The target is the flagellar protein FliT from Clostridium, or possibly one domain of it. The site lies across its helices and an adjoining loop, where hydrophobic side chains are bordered by charged ones. The binder is a nanobody, whose loops CDR1, CDR2 and CDR3 sit on a supporting framework.

Target sequence: MIKELLEKYNKLNIDCIEAVEKDDVEKLNILLKEKDLIIGKIDNIKYTADEFKRYAQEIDLVNVENQLERVIKEKKEEVKNKIKNTAISKNAVGAYSNANFTNSGIFNKKI

Starting nanobody: DVQLQASGGGSVQAGGSLRLSCVASQNIDDFLSIGWYRQVPGSQRERVALIFLTSTFYAGSVEGRFTISRDNAKNSIYLQMNNLKPEDSAVYYCRATYDDSYWGQGTQVTVSS

The predicted pose of the binder on its target:
């Protein structure tokens, strides 16, 4: 149950990375909404922290999530630099701002 | 069992700000998810903001106005709410998930026009 949901969540992470790399803002927004739906399903099931950590390690979830954070940050900076030259880039900044990450992840990256 | 104590609600005029706090009875470093939910009487609880692993998620209606954060040293979870609107009026609950889900008692937020 939790294993399958984590696998689906992490596949969405990988798809998000691809969408960011292709500047496909519309696809990224759809994928982020799908991630939110998976989290809702996880909220409704029982599992132990040990189960979660074991399955997350098997699929490299934390590292994939960190990779997504990194590519979004890099794309935000790239788009921000282009804003000096064109107004068109403003829409891309809005989409990438939806994928925020917290500094608390520094302590919890090894779940 | 985890105990969560929510506070920081109150009455403000539209456009105002509030900061909600939630203090956990134990170390929150190991929690899998930490979030804020709100409920208007007669409706289901709606997820407002969530920290899941390293990611944050916000309801579309609060995007850009609300910020969730945590301070592990204080075992605390925060919701900074800016540019408040009358439709933000609700009871706000913090939730933390480890082996089960734990809920705070709620704090009332009232936004007048």
């Amino acid at each position: 149950m939790i294993k399958e949901l984590l696998e689906k969540y992490n596949k969405l992470n990988i798809d998000c990375i691809e969408a960011v790399e292709k500047d496909d803002v519309e696809k990224l927004n759809i994928l982020l909404k799908e991630k939110d739906l998976i989290i809702g399903k996880i909220d409704n099931i029982k599992y132990t922290a040990d189960e979660f950590k074991r399955y997350a390690q098997e699929i490299d979830l934390v590292n994939v999530e960190n990779q997504l954070e990194r590519v979004i940050k890099e794309k935000k900076e790239e788009v921000k630099n282009k804003i000096k030259n064109t107004a068109i880039s403003k829409n891309a900044v809005g989409a990438y701002s939806n994928a925020n990450f917290t500094n608390s992840g520094i302590f919890n990256k090894k779940i | 069992d985890v105990q969560l104590q929510a506070s920081g609600g109150g009455s403000v005029q539209a456009g105002g700000s509030l900061r909600l706090s939630c203090v956990a009875s134990q170390n929150i470093d190991d929690f899998l998810s930490i979030g804020w939910y709100r409920q208007v009487p007669g409706s289901q609880r709606e997820r407002v903001a969530l920290i899941f692993l390293t990611s944050t998620f916000y309801a579309g209606s609060v995007e850009g106005r609300f910020t969730i954060s945590r301070d592990n040293a204080k075992n605390s979870i925060y919701l900074q709410m800016n540019n408040l609107k009358p439709e933000d009026s609700a009871v706000y609950y913090c939730r933390a998930t480890y082996d089960d889900s734990y809920w705070g008692q709620g704090t009332q937020v009232t936004v007048s026009s």

Every structure and binding effect described here is computed, and nothing has been measured. Residues are numbered sequentially along each chain, not by an antibody scheme.

At the start, CDR2 lies against target Y9, I39, F52 and L61 and hydrogen bonds to target E65. The framework and CDR3 form salt bridges with target D36, D43 and K46. Each step makes a swap in the working design, the best nanobody so far, and is judged against it.

We begin in CDR2 with T54->K. The threonine hydrogen bonds to target E65 through both backbone and side chain. The swap is expected to enhance affinity and is kept. The pose shifts, and the lysine forms a hydrogen bond with target N66 and a salt bridge with E69, while binder F52 and F57 gain contact with target I42 and Y9, respectively. A long, positive side chain probably suits this acidic stretch of helix.

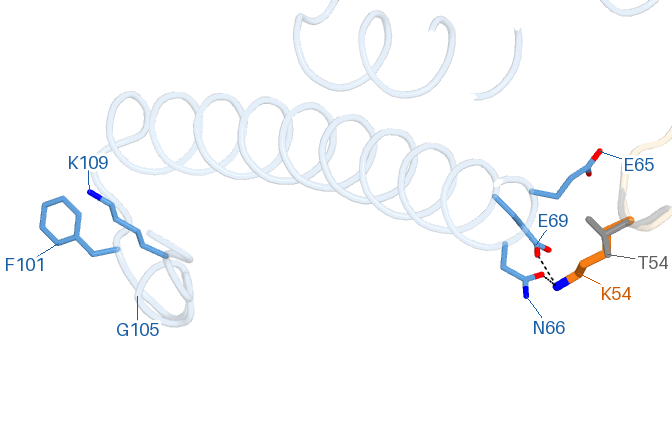
T54->K, with the old side chain in gray, the new one in orange, and target residues including E65, N66 and E69 in blue. Only one of the repeated predictions is pictured each time, with dashes for its possible hydrogen bonds; the description keeps to bonds found in a majority of the models.

F52->I replaces a CDR2 ring that rests against target Y9, I39, I42 and the target's own F52. This is predicted to be severely damaging. The variant cannot be placed reliably, so its contacts are unknown. Isoleucine is also hydrophobic, which suggests that the size and flat shape of the ring matter here.

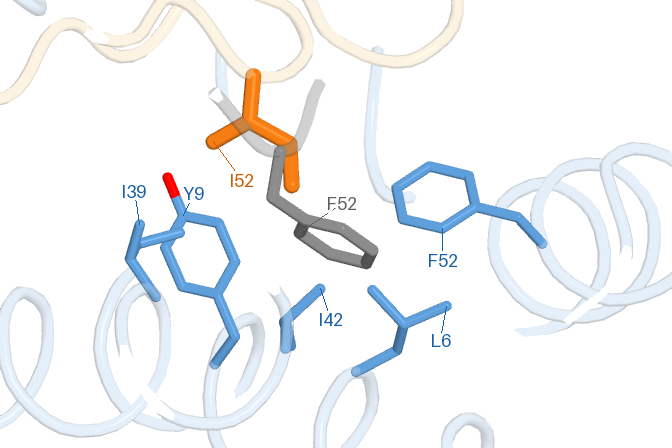
Binder F52->I, beside target L6, Y9, I39, I42 and F52.

S55->Y puts an aromatic ring in place of a CDR2 serine that hydrogen bonds to target E65. It is expected to reduce affinity sharply, and no dependable model of the complex emerges. Both side chains carry a hydroxyl, but tyrosine holds it much farther from the backbone and may be too large for the space.

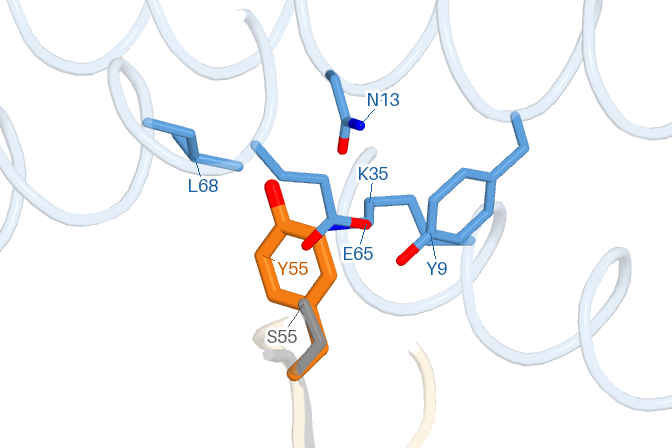
S55->Y laid onto the earlier design's pose, near target Y9, K35 and E65.

Binder L53, also in CDR2, nestles against target F52, L61 and E65. The swap L53->E is predicted to be highly damaging, leaving the binding pose uncertain. A likely cause is the cost of burying a negative charge among hydrophobic groups and next to another glutamate.

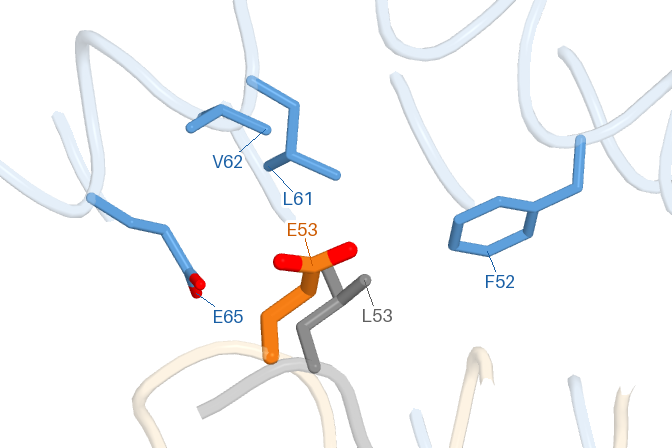
L53->E, with target F52, L61, V62 and E65.

L53->K offers the opposite charge to the leucine's same neighbors, target F52, L61 and E65. This is expected to reduce affinity greatly, and again no trustworthy pose results. Lysine could in principle pair with target E65, so the poor showing of both charges suggests that this spot needs a nonpolar occupant. Leucine stays.

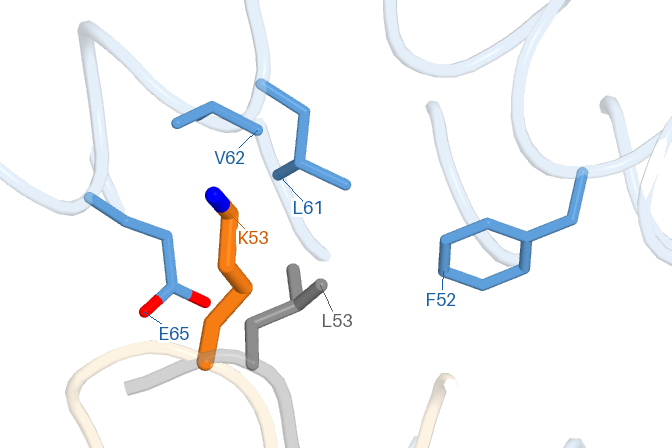
L53->K superimposed on the earlier design's pose, with target F52, L61, V62 and E65.

In CDR1, I28->V trims one carbon from a residue that has no consistent contact with the target. The swap is predicted to be advantageous, and V28 joins K54 in the working design. The valine only grazes I106, in the target's C-terminal tail, but binder D29 now meets target I106, binder D30 meets target K110, and binder K54 meets target F101. The benefit may be indirect, with the smaller residue letting CDR1 settle against the tail.

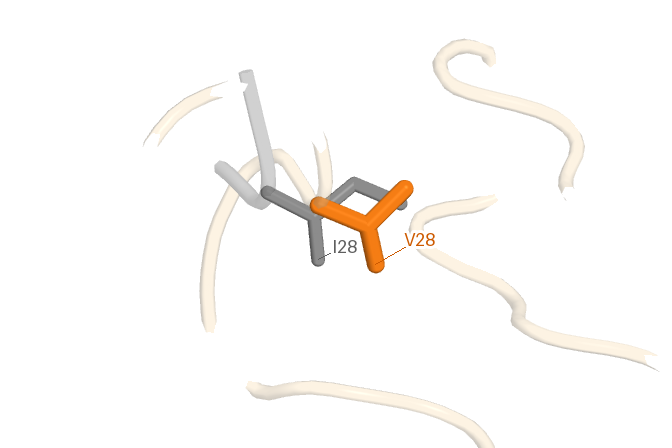
I28->V, with the old binder laid onto the new pose and no target residue close enough to draw.

F57->W enlarges a CDR2 ring that sits among target Y9, K35, D36 and I39. The prediction is that this is very damaging. Tryptophan holds on to target D36 and I39 but not Y9 or K35. Binder R47 loses its salt bridge to target D36 and picks up contacts with target D43 and N44. The larger ring seems to fit poorly and to disturb its neighbors.

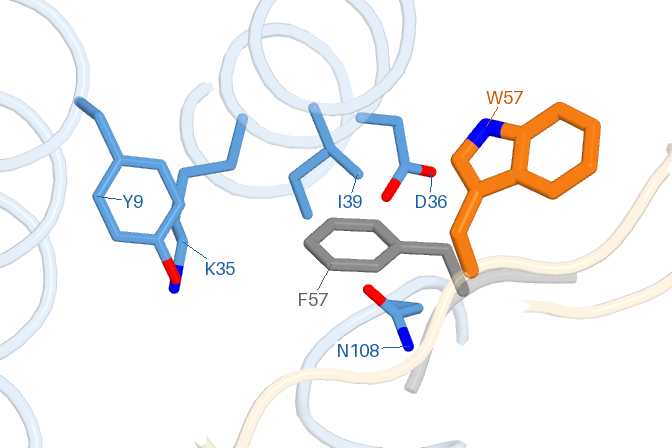
F57->W, among target residues including Y9, K35, D36 and I39.

L53->T returns to the CDR2 leucine, which touches target F52, L61 and E65 and now shares a backbone hydrogen bond with target I106. The swap is expected to reduce affinity substantially. Threonine contacts target F52 and F107 and hydrogen bonds to E65, but it loses L61 and the bond to I106, and CDR1 gives up contacts with the tail. Together with the charged variants, this suggests that polar interactions do not make up for leucine's hydrophobic bulk.

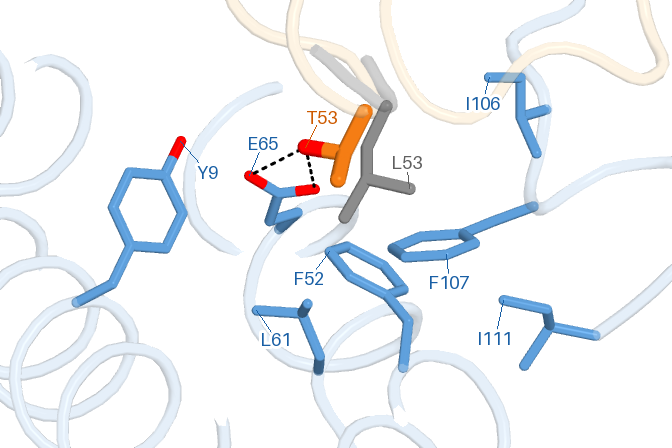
L53->T, with target residues including F52, L61, E65, I106 and F107.

Y98->F removes the hydroxyl from a CDR3 tyrosine lying against target A49 and F107. This step is predicted to be damaging. The phenylalanine only brushes target Y47, A49 and K110, and some packing elsewhere disappears, including that of binder D29 on target I106. The hydroxyl has no identified hydrogen bond to the target, though it may help position the ring.

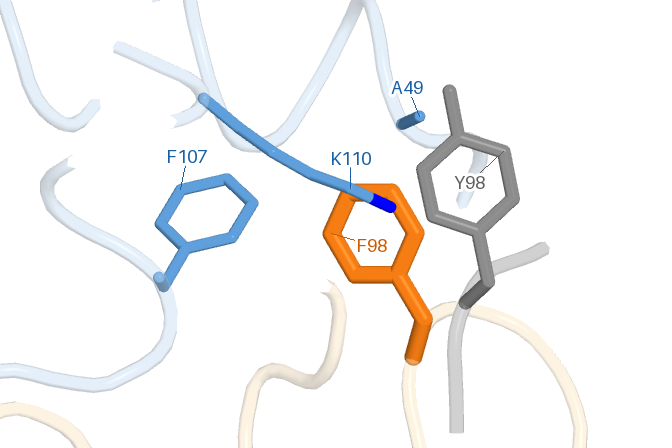
Y98->F, next to target A49, F107 and K110.

S33->N lengthens a CDR1 residue that makes only glancing contact with target I106. It is expected to reduce affinity. Asparagine hydrogen bonds to target Y47 and leans on target F52, and CDR3 also gains contacts. However, binder D29 lets go of target I106 and F107, and binder L32 leaves target Y47. The new interactions apparently come at the expense of more useful ones.

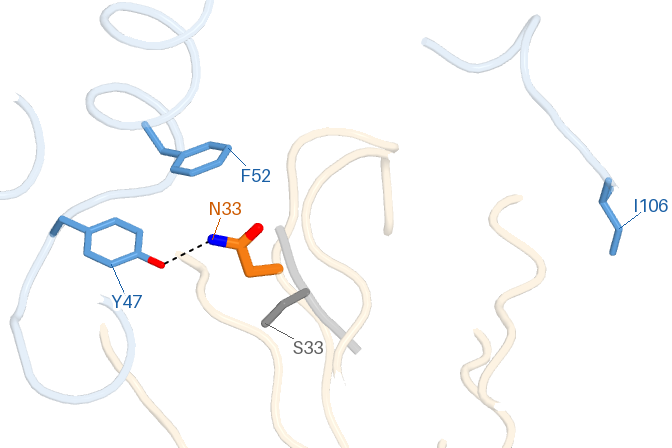
S33->N, with target Y47, F52 and I106.

Next door in CDR1, I34->N puts an amide where isoleucine touches target I106. The swap is predicted to be damaging. Asparagine finds no lasting partner on the target, binder D29 slips from target I106 and F107 to G105 and I106, and binder D30 loses target K110. A hydrophobic residue at binder position 34 probably helps hold the tail in register.

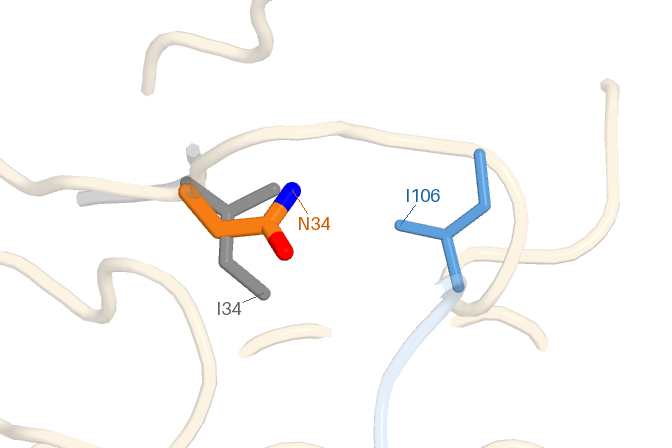
I34->N, beside target I106.

D30->Y exchanges the CDR1 aspartate that lies against target K110 for a neutral aromatic residue. This is expected to reduce affinity by a wide margin. The tyrosine makes no stable contact, and binder D29 separates from target I106 and F107. Although no salt bridge is modelled for the aspartate, its negative charge may suit the nearby lysine and help keep the tail close.

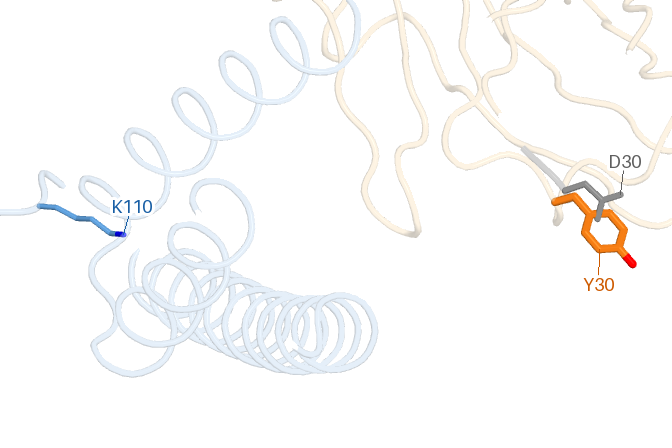
D30->Y, beside target K110.

K54->D reverses a charge in CDR2. The lysine now forms a salt bridge with target E69, lies along F101, and has hydrogen bonds involving backbone atoms with E65, T102 and N103. The reversal is predicted to be severely damaging, and the variant has no convincing placement. Repulsion from target E65 and E69 is a plausible reason, and it fits the predicted order here: positive lysine, then neutral threonine, then negative aspartate.

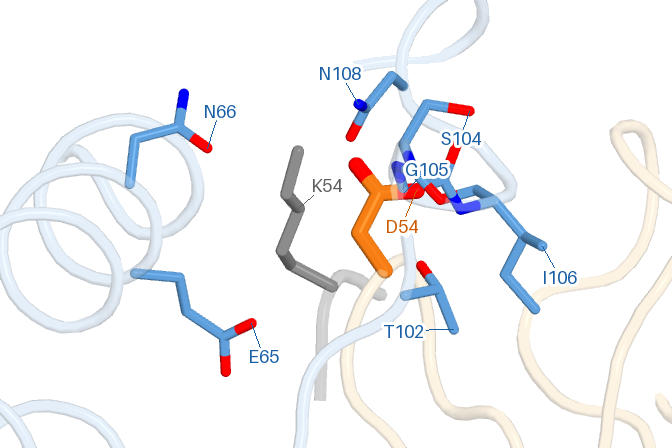
K54->D laid onto the earlier design's pose, with target residues including E65, N66, T102 and S104.

L32->I moves the branch point of a CDR1 side chain that contacts target Y47, F52 and F107. The swap is expected to enhance affinity, so the working design now carries I32 along with V28 and K54. Isoleucine keeps those partners and adds target A49, while binder K54 gains packing against target E65. Since the two isomers have similar size and chemistry, a better match of shape is the likely explanation.

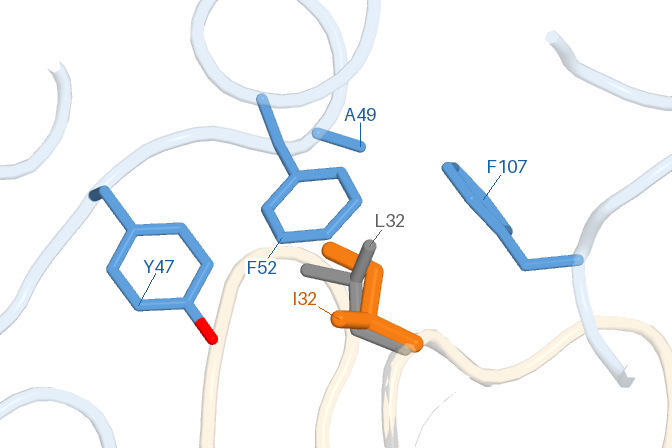
L32->I, among target Y47, A49, F52 and F107.

S55->A takes the hydroxyl off the CDR2 serine, which at this stage hydrogen bonds to target Y9 and E65. This is predicted to be highly damaging. Alanine merely skims target Y9, E65, N100 and F101, and binder K54 loses its backbone hydrogen bond and packing with target E65. Read alongside the tyrosine variant, the result suggests a need for both small size and a well-placed hydroxyl.

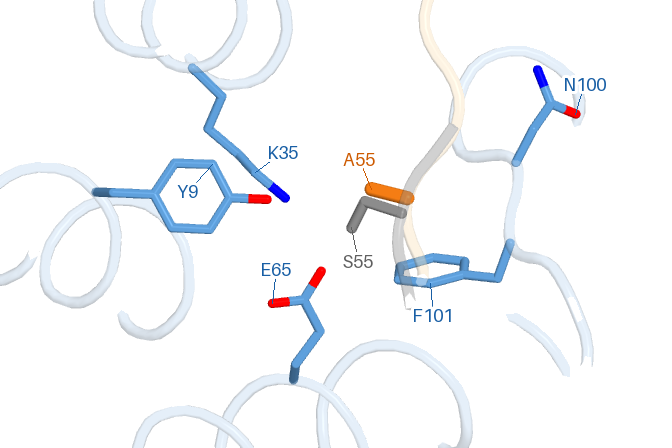
S55->A, with target Y9, K35, E65, N100 and F101.

Y58->R introduces a positive charge in CDR2, where tyrosine lightly touches target D36 and N100. It is expected to reduce affinity. Arginine makes only faint contact with target N100 and no salt bridge to D36, and binder T56 stops packing against target N100. These small changes do not clearly explain the result.

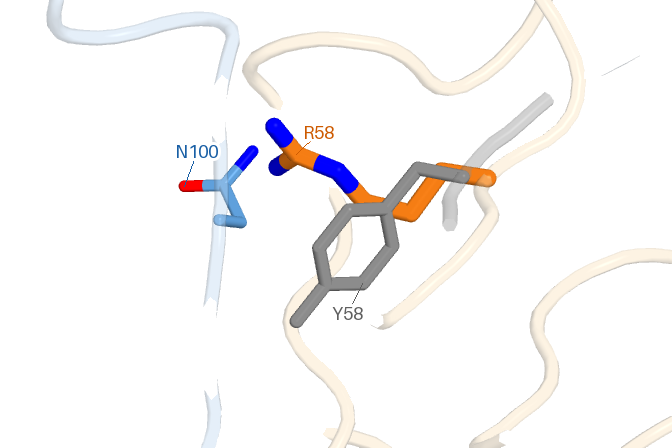
Y58->R, near target N100.

F57->Y adds a hydroxyl to the CDR2 ring surrounded by target Y9, K35, D36 and I39. The swap is predicted to be damaging. Of those partners, tyrosine retains only D36. Binder R47 again loses its salt bridge to target D36, and framework R70 loses its hydrogen bond to the backbone of target S104. As with tryptophan, the space appears to suit nothing larger than phenylalanine.

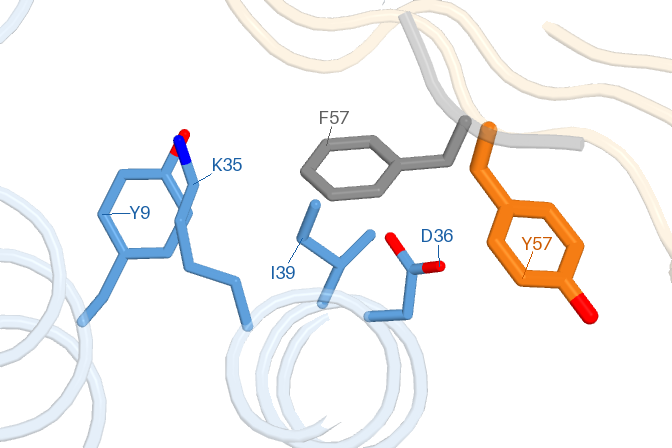
F57->Y, with target Y9, K35, D36 and I39.

V28->M places a longer, flexible side chain in CDR1, where valine just reaches target I106. This is expected to reduce affinity, and valine is retained. Methionine has no persistent target contact, and binder D29, D30 and I32 lose their packing against target I106, K110 and Y47, respectively. Valine is the smallest residue tried here, which supports the idea that a compact side chain helps arrange the loop.

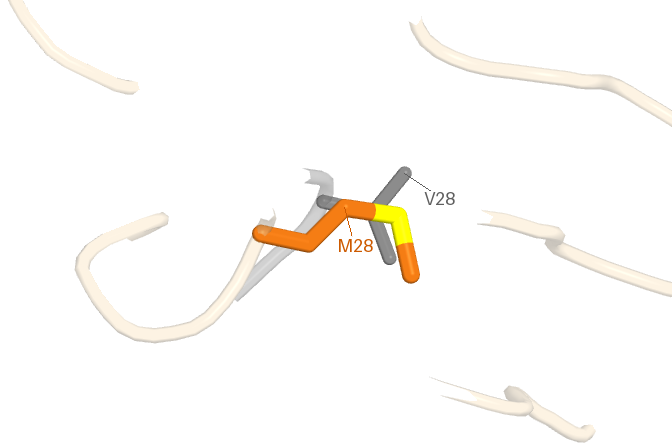
V28->M, with no target residue near enough to be shown.

The best design overall combines I28->V, L32->I and T54->K. Together these swaps are expected to enhance affinity greatly over the starting nanobody, and the interface is modelled with confidence.

Final nanobody: DVQLQASGGGSVQAGGSLRLSCVASQNVDDFISIGWYRQVPGSQRERVALIFLKSTFYAGSVEGRFTISRDNAKNSIYLQMNNLKPEDSAVYYCRATYDDSYWGQGTQVTVSS

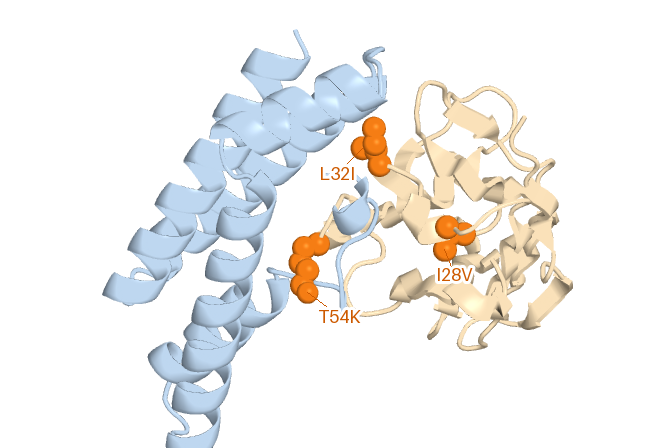
The whole final complex, with the target in pale blue, the binder in pale orange, and the side chains from I28->V, L32->I and T54->K as orange spheres.

The predictions favor a binder whose CDR2 closely matches the target's helices. That means phenylalanine at binder positions 52 and 57 against the surface around target Y9 and I39, and leucine at 53 against target F52 and L61. Beside these, position 54 does best with a long, positive side chain that reaches target E69, and position 55 with a small hydroxyl-bearing one for target Y9 and E65. Salt bridges from binder R47, R95 and D100 to target D36, D43 and K46 also persist in the model, although no swap tests them.

The predictions also favor holding the target's tail. In the binder, that goes with compact valine at 28, aspartate at 30, isoleucine at 32 and 34, and tyrosine at 98. Many of the unfavorable swaps loosen binder D29 from target I106 and F107, so those contacts are worth watching even when a swap lies elsewhere.

The changes to avoid, on this computed evidence, are charged or polar residues at binder position 53, an acid at 54, loss of the ring at 52, a bulky residue or a missing hydroxyl at 55, and a larger side chain at 57. A newly gained hydrogen bond should always be weighed against the packing lost around it.